The target was 4-hydroxybenzoyl-CoA thioesterase from Rhodospirillales.

Target sequence: MKSNRYDMTVPWGDCDPADIVFYPNYFRWFENGTTELFASVGLELPQMFKDHGILGIPILDAHAKFMRPSRFRNVITVESAIESWGNSSFKVIHKIYNGGVEAVIGHEVRGWVVIDETHVSGIRAVCVPDDIRARFD

Starting minibinder sequence: MELEIFYKEEVLPDGERVVTVTVKRGDKVKKFVKVKVKGRIVEIDVRINDFTIVSKEILYEILSRVVRSFLYGEPIEFPFIVEN

The two are predicted to dock like this:
């Protein structure tokens, strides 16, 4: 199972007035984690979308459990991996470590999505290609 | 298009505080966000379940307002309107 890690220092702009990370910002960090995970196996966003004729990999669902706060100037590690594959979707798990302690765990469920003007939403989820899945073995 | 954002807060018997956030578009109403707090543990669940696609900018705006109201006690009126 392939995973990717990146480190960041919590900037002032990501904190609330109480000096802790504003909870919605963790979802921005998860999204970057997904981007870096794909890049780590040679799938650069947004070029991957063009190469495979898709609109993108939008979020369908997300979840986060915040067990310990992080603060301005803390150094954190975001770890991301594909947890599971559905037919036209996949689940990315994210873990955030602060001082070696797991502070946040979350996930995103994302679709492999094309434009489809015959659908009321204008988009349709389609099967994730085997060669994409194989990149993460 | 306009989204109306509603929330309902509940306190469960074990002291857990839960907010359920719904979005209304015309006559369609869907669950969108749930926030739970028990002690120091916070959980946020986001569900984009049907054909109503919310851009990530709109998602972050809604989450920010909900978190500021529910967790930090900022005086934000509900429902509120977001242009999508």
């Amino acid at each position: 199972m392939k995973s990717n890690r990146y480190d960041m220092t919590v900037p002032w702009g990501d904190c609330d007035p109480a000096d802790i990370v504003f909870y919605p910002n963790y979802f921005r960090w998860f999204e970057n984690g997904t981007t870096e995970l794909f890049a780590s196996v040679g799938l650069e966003l947004p070029q991957m979308f063009k190469d495979h004729g898709i609109l993108g990999i939008p979020i369908l669902d997300a979840h986060a459990k915040f067990m310990r706060p992080s603060r301005f100037r803390n150094v954190i590690t975001v770890e991301s991996a594909i947890e599971s594959w559905g037919n036209s979707s996949f689940k990315v798990i994210h873990k955030i470590y602060n001082g070696g302690v797991e502070a946040v765990i979350g996930h995103e469920v994302r679709g492999w999505v094309v434009i489809d003007e015959t659908h009321v939403s204008g988009i349709r989820a389609v099967c994730v290609p085997d060669d994409i899945r194989a990149r993460f073995d | 298009m306009e989204l109306e954002i509603f929330y309902k807060e509940e306190v469960l018997p074990d002291g857990e505080r839960v907010v359920t956030v719904t979005v209304k578009r015309g006559d369609k109403v869907k669950k969108f966000v749930k926030v739970k707090v028990k002690g120091r543990i916070v959980e946020i669940d986001v569900r984009i379940n049907d054909f109503t696609i919310v851009s990530k900018e709109i998602l972050y705006e809604i989450l920010s307002r909900v978190v500021r109201s529910f967790l930090y006690g900022e005086p934000i009126e509900f429902p509120f309107i977001v242009e999508n």

All structures were modeled rather than measured, and the binding outcomes were predictions drawn from those models.

Trial 1 made the edit V46I in the starting design, which served as the first reference, the best design so far. V46, on binder strand 4, formed a backbone hydrogen bond with target A62. Predicted binding under V46I was essentially preserved, and the edit was not kept. Isoleucine retained the bond and added packing against target F27 and A62, apparently too little to matter alone.

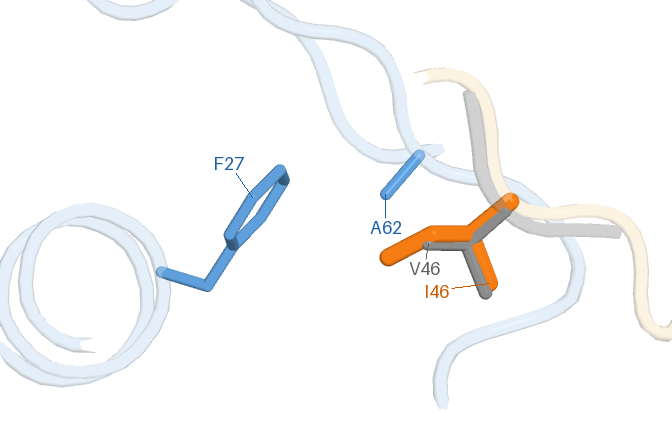
V46I is shown beside target F27 and A62, with the old side chain gray, the new one orange and target residues blue. Only one of the repeated predictions is pictured each time, with dashes for its possible hydrogen bonds; only those that persist from model to model count as bonds in the text.

Trial 2 applied D45Y/V46I/T52E/Y72L. In the binder, D45 grazed target A62 and H63, V46 bonded to target A62, and loop residue T52 had no lasting contact. Y72, on binder helix 1, lay against target D16 and F22 and hydrogen-bonded to the former. Given these edits, the binder was predicted to bind better, and it became the reference.

Y45 now rested on target H63, I46 on target F27 and A62, and E52 on target S121, while L72 kept the tyrosine's packing without its hydrogen bond. Binder E43 gained a hydrogen bond to target H63, and binder Y60 lost one to target E31. Broader packing may have outweighed the lost bonds, but no single edit could be credited.

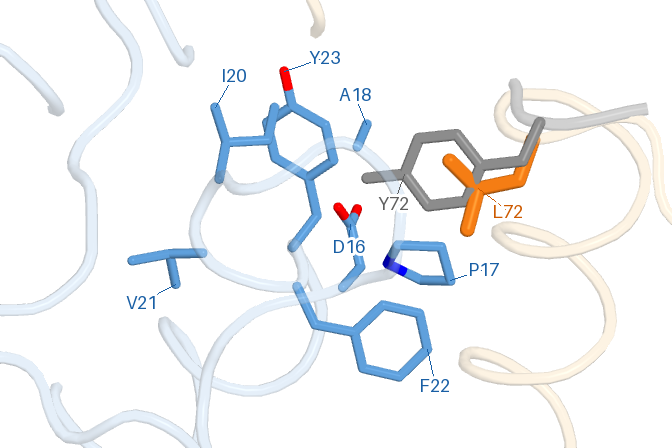
Y72L is shown with nearby target residues, including D16, P17, F22 and Y23.

Trial 3 tested E43D/I46V/E52M/L63E. Binder E43 contacted target H63 and K65, I46 met target F27 and A62, E52 touched target S121, and helix residue L63 covered target P24 and F27. The set appeared to impair predicted binding severely and was discarded. The binder could no longer be placed reliably on the target. Burying a glutamate against proline and phenylalanine rings was a plausible cause, although L63E was not isolated.

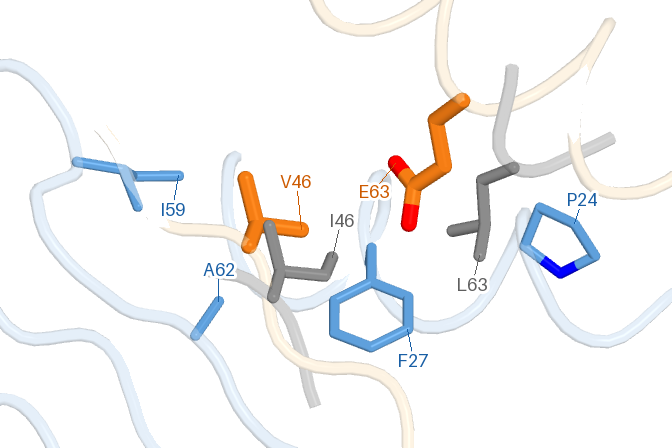
I46V and L63E are shown with target P24, F27, I59 and A62.

Trial 4 combined I44A/K56R/L63E/V67I. Binder I44 lay against target F27 and F66 and paired with the backbone of target A64. On the binder helix, K56 brushed target E31, L63 covered target P24 and F27, and V67 met target F22 and P24. Predicted binding under these edits was greatly impaired, and the reference stood. No dependable complex emerged. L63E was again a suspect, though shortening I44 could also have left a hydrophobic cavity.

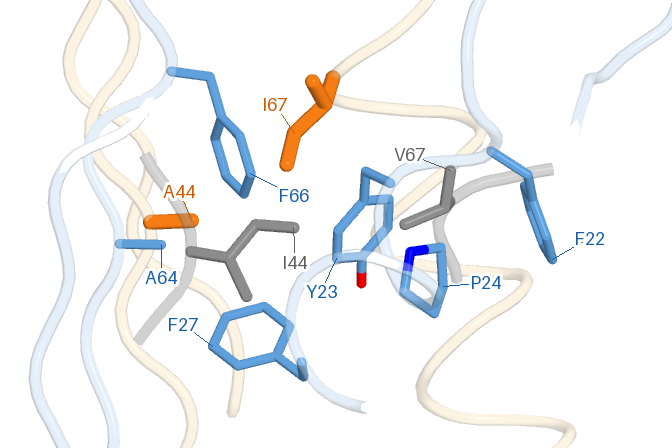
I44A and V67I are shown with target F22, Y23, P24, F27, A64 and F66.

Trial 5 introduced I48Y on binder strand 4, where isoleucine both packed against target L60 and hydrogen-bonded to its backbone. With this edit, the binder was expected to bind far worse, so I48 stayed. Tyrosine kept those contacts and reached target I59, but binder R47 lost its salt bridge to target D61, E52 left target S121, and L72 left target D16. Fitting the larger ring may have shifted the whole binder.

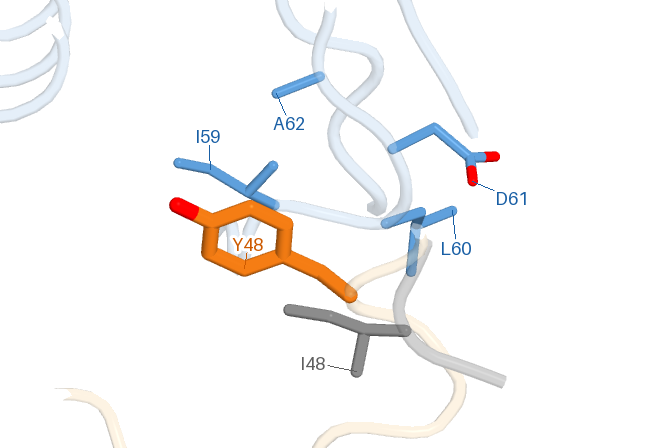
I48Y is shown with target I59, L60, D61 and A62.

Trial 6 made E43A/Y45W/R47K/L72F. Binder E43 hydrogen-bonded to target H63 and touched target K65, Y45 rested on target H63, R47 paired with target D61, and L72 met target D16 and F22. The combination appeared to weaken modeled binding sharply and was dropped.

A43 made only glancing contact. W45 packed against and hydrogen-bonded to target H63, K47 kept the salt bridge, F72 traded target F22 for P17, and binder K56 settled against target E31. Losing the E43 and F22 contacts may have mattered, but the changes did not clearly explain so large a decline.

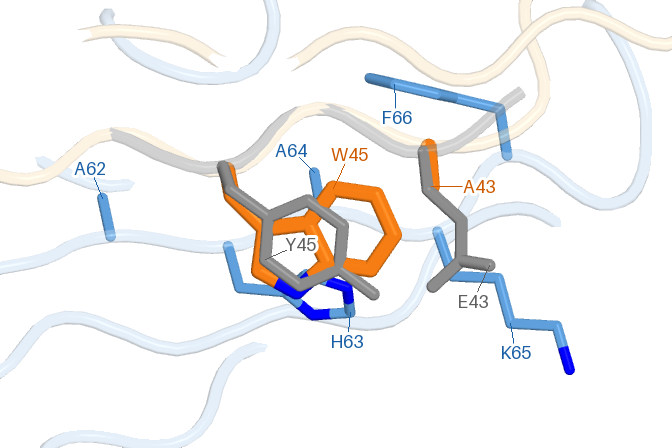
E43A and Y45W are shown along target residues A62 through F66.

Trial 7 examined Y60S on the binder helix. Tyrosine lay against target F27 and R28 and hydrogen-bonded to the F27 backbone. Computed binding under Y60S was severely impaired, and the edit was rejected. The model gave no trustworthy bound arrangement. Serine retained a hydroxyl but was probably too short to reach the same partner or replace the ring's packing.

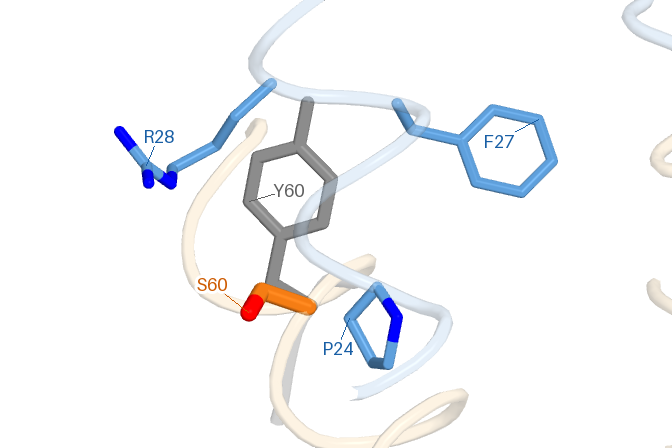
Y60S is shown with target P24, F27 and R28.

Trial 8 applied I46R/D50E/F51L/L71Y. Binder I46 contacted target F27 and A62, D50 skimmed target S121, loop residue F51 nestled among target L60, V113 and I123, and L71 touched target Y23. Given these edits, the binder was predicted to bind far worse, and none was kept. Its position on the target became uncertain. Arginine at a nonpolar contact and removal of the loop's aromatic ring were both plausible causes.

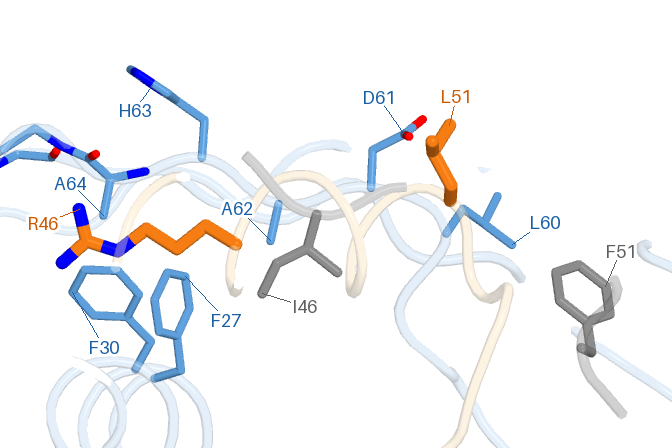
I46R and F51L are shown with the variant laid onto the reference pose, near target residues including F27, F30, L60 and A62.

Trial 9 tested Y60L, replacing the binder tyrosine that engaged target F27 and R28. The edit appeared to impair predicted binding, and tyrosine was retained. Leucine still touched target R28 but lost both the packing and the hydrogen bond with target F27. The setback was milder than with serine, suggesting that hydrophobic bulk replaced part of the tyrosine's contribution.

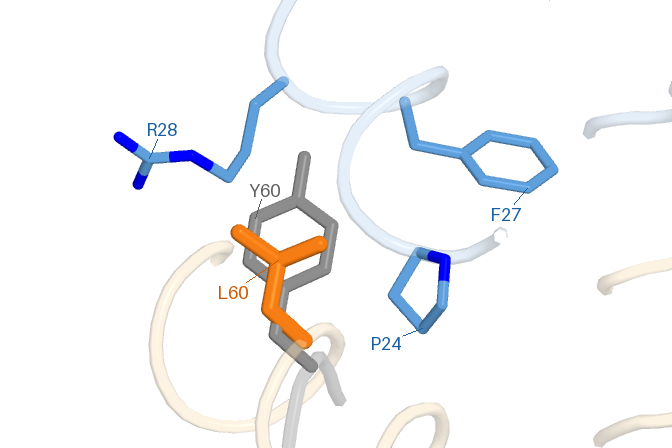
Y60L is shown with target P24, F27 and R28.

Trial 10 made F51V in the binder loop, where phenylalanine contacted target L60, V113 and I123. Predicted binding under F51V was greatly reduced, so F51 stayed. Valine found no persistent contact, and neighboring binder E52 lost target S121. The shorter side chain probably could not reach the hydrophobic patch that held this loop.

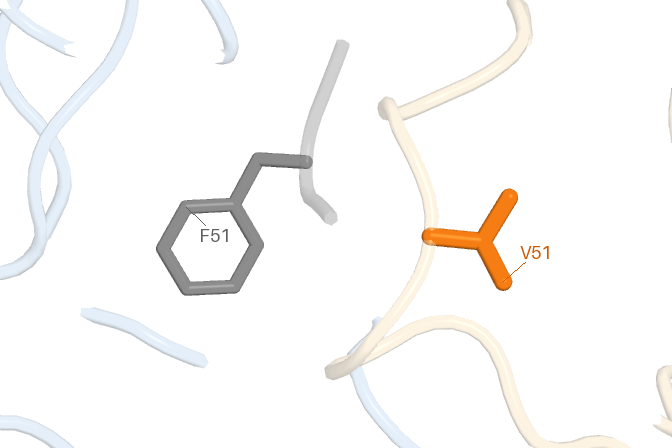
F51V is shown with the old binder laid onto the new pose and no target residue close enough to draw.

Trial 11 introduced I48P at the binder residue that packed and hydrogen-bonded with target L60. With proline there, the binder was expected to bind much worse, and the reference stood. P48 touched target I59 instead, while binder E52, L63 and R68 lost contact with target S121, F27 and F22, respectively. Proline lacks an amide hydrogen and constrains the backbone, so it likely disrupted the strand pairing.

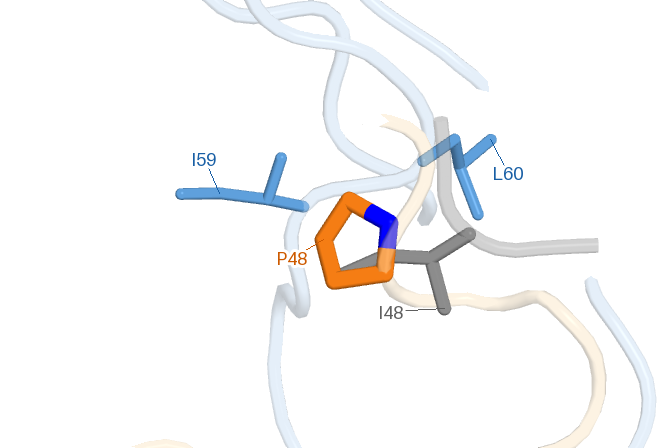
I48P is shown with target I59 and L60.

Trial 12 combined I41V/V67K/L71M/L72V. Binder I41 lay against target K65 and M67, V67 against target F22 and P24, L71 against target Y23, and L72 against target D16 and F22. These edits appeared to damage predicted binding heavily and were discarded. No reliable docking remained. A lysine charge facing nonpolar rings was a likely contributor, although the other edits could also have loosened the fit.

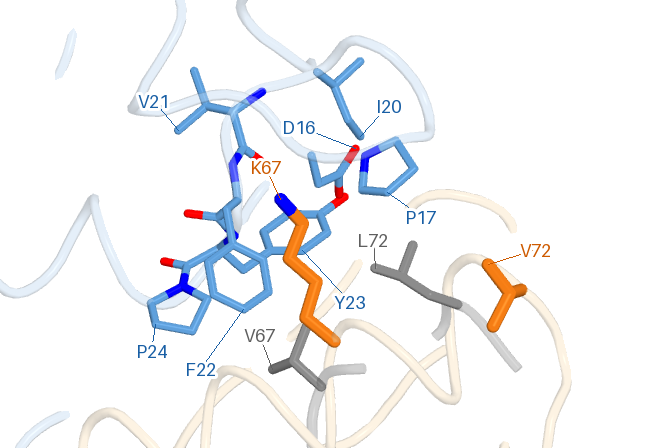
V67K and L72V are shown with the variant laid onto the reference pose, near target residues including D16, F22, Y23 and P24.

Trial 13 examined I46Y, where the binder isoleucine touched target F27 and A62 and bonded to the A62 backbone. Modeled binding under I46Y was strongly impaired, so I46 stayed. Tyrosine preserved those contacts, while binder Y45 gained a hydrogen bond to target H63 and binder R68 a salt bridge to target D16. However, binder V42, E52 and L63 lost their packing with target Y23, S121 and P24, respectively. A site that accepted valine or isoleucine apparently could not house the ring without disturbing the wider fit.

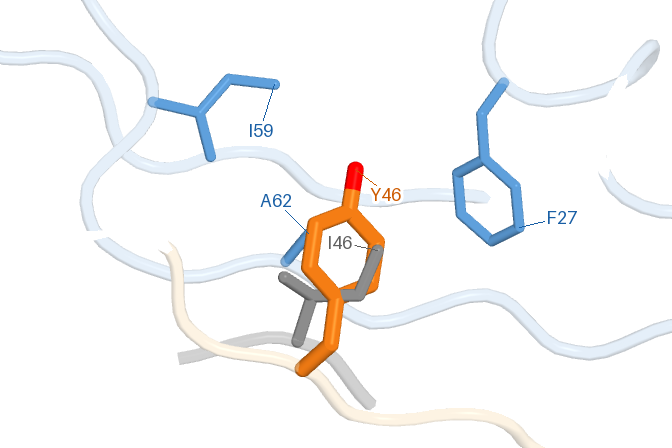
I46Y is shown with target F27, I59 and A62.

Trial 14 made K56F on the binder helix, where lysine only brushed target E31. Given K56F, the binder was predicted to bind better, and this variant became the reference. Phenylalanine packed against target F27, R28 and E31, and binder Y60 gained contact with target N25, although binder R47 lost its salt bridge to target D61. The new ring probably filled underused space beside target F27 and the aliphatic portions of the charged side chains.

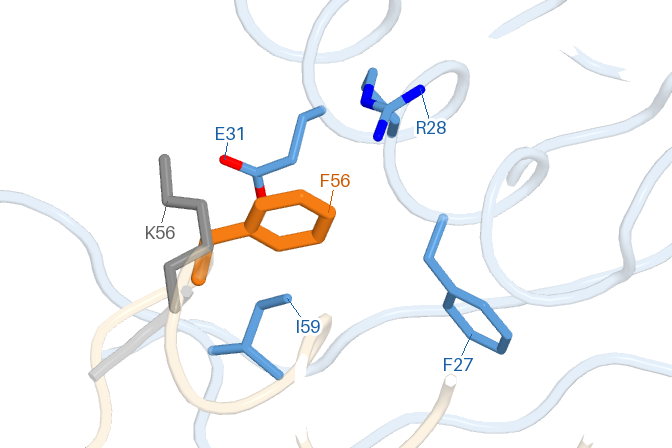
K56F is shown with target F27, R28, E31 and I59.

Trial 15 tested K28R on binder strand 3, where lysine had no consistent target contact. The edit appeared to have essentially no effect on predicted binding and was not kept. The new arginine merely grazed target V120, as suited a charge-preserving exchange at the margin of the interface.

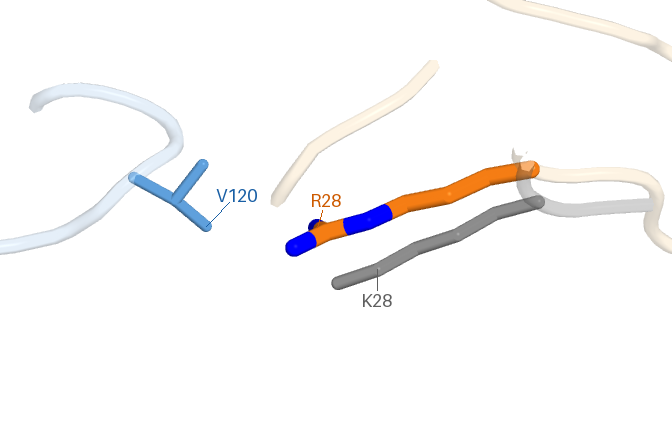
Binder K28R is shown with target V120.

Trial 16 applied E43K/I46V/L59A/L72R. Binder E43 contacted target H63 and K65, I46 met target F27 and A62, L59 skimmed target I59, and L72 touched target D16. Predicted binding under this set was impaired, and the reference stood.

R72 formed a salt bridge with target D16, but K43 lacked the hydrogen bond to target H63, V46 kept only its backbone bond, and A59 made no lasting contact. Binder F56 exchanged target F27 and R28 for I59, which binder I48 no longer touched. The lost packing may have outweighed the new charge pair, though no edit could be singled out.

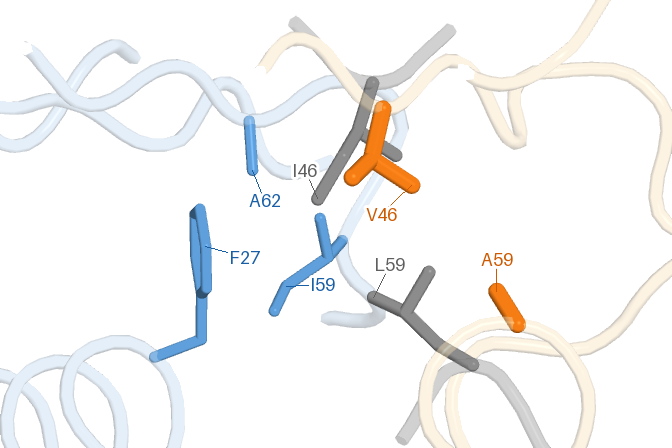
I46V and L59A are shown with target F27, I59 and A62.

Trial 17 introduced Y45S, where the binder tyrosine rested on target H63. With this edit, the binder was expected to bind about as well as before, and the reference was retained. Serine only grazed target A62 and H63, suggesting that the ring's contact contributed little in this background.

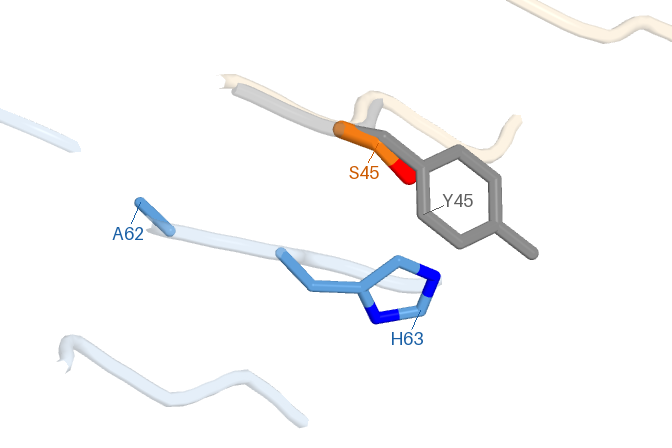
Y45S is shown with target A62 and H63.

The best design overall came from trial 14 and carried D45Y/V46I/T52E/K56F/Y72L. It was predicted to bind better than the starting design, with a confidently modeled interface.

Final sequence: MELEIFYKEEVLPDGERVVTVTVKRGDKVKKFVKVKVKGRIVEIYIRINDFEIVSFEILYEILSRVVRSFLLGEPIEFPFIVEN

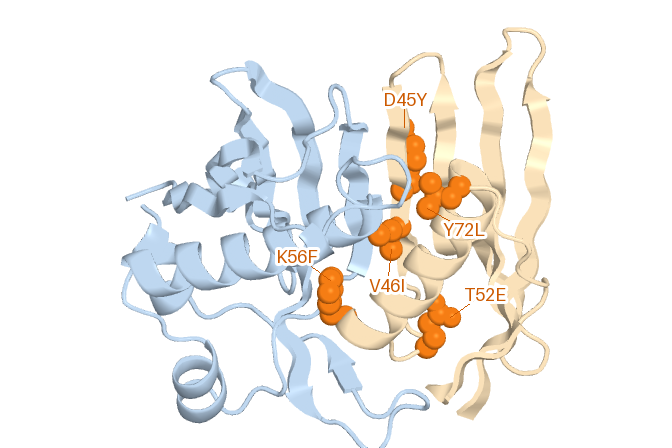
The final complex is shown with the target pale blue, the binder pale orange and side chains that differ from the start as orange spheres.

Taken together, the predictions favored a binder that paired a strand with the target and laid a hydrophobic helix face beside it. On the strand, binder V42, I44, I46 and I48 formed backbone hydrogen bonds with target F66, A64, A62 and L60, respectively. Branched aliphatic side chains suited this row, with valine or isoleucine at 46 and isoleucine at 48. In the following loop, phenylalanine was strongly preferred to valine at 51, although in the final model it was binder I53 that packed against target I123.

On the helix, the predictions favored aromatic residues at binder positions 56 and 60: phenylalanine against target F27, R28 and E31, and tyrosine against target P24, N25 and R28, with a hydrogen bond to N25. Nonpolar binder L63, V67 and L71 covered the patch formed by target F22, Y23, P24 and F27. Binder positions 28 and 45 tolerated the single edits tried.

The predictions disfavored tyrosine at binder positions 46 and 48, proline at 48, and smaller side chains at 51 and 60. Charges at 46, 63 and 67 also looked unfavorable, though that evidence came only from combined edits. Throughout, well-fitted packing and intact strand pairing were better guides to predicted binding than added salt bridges.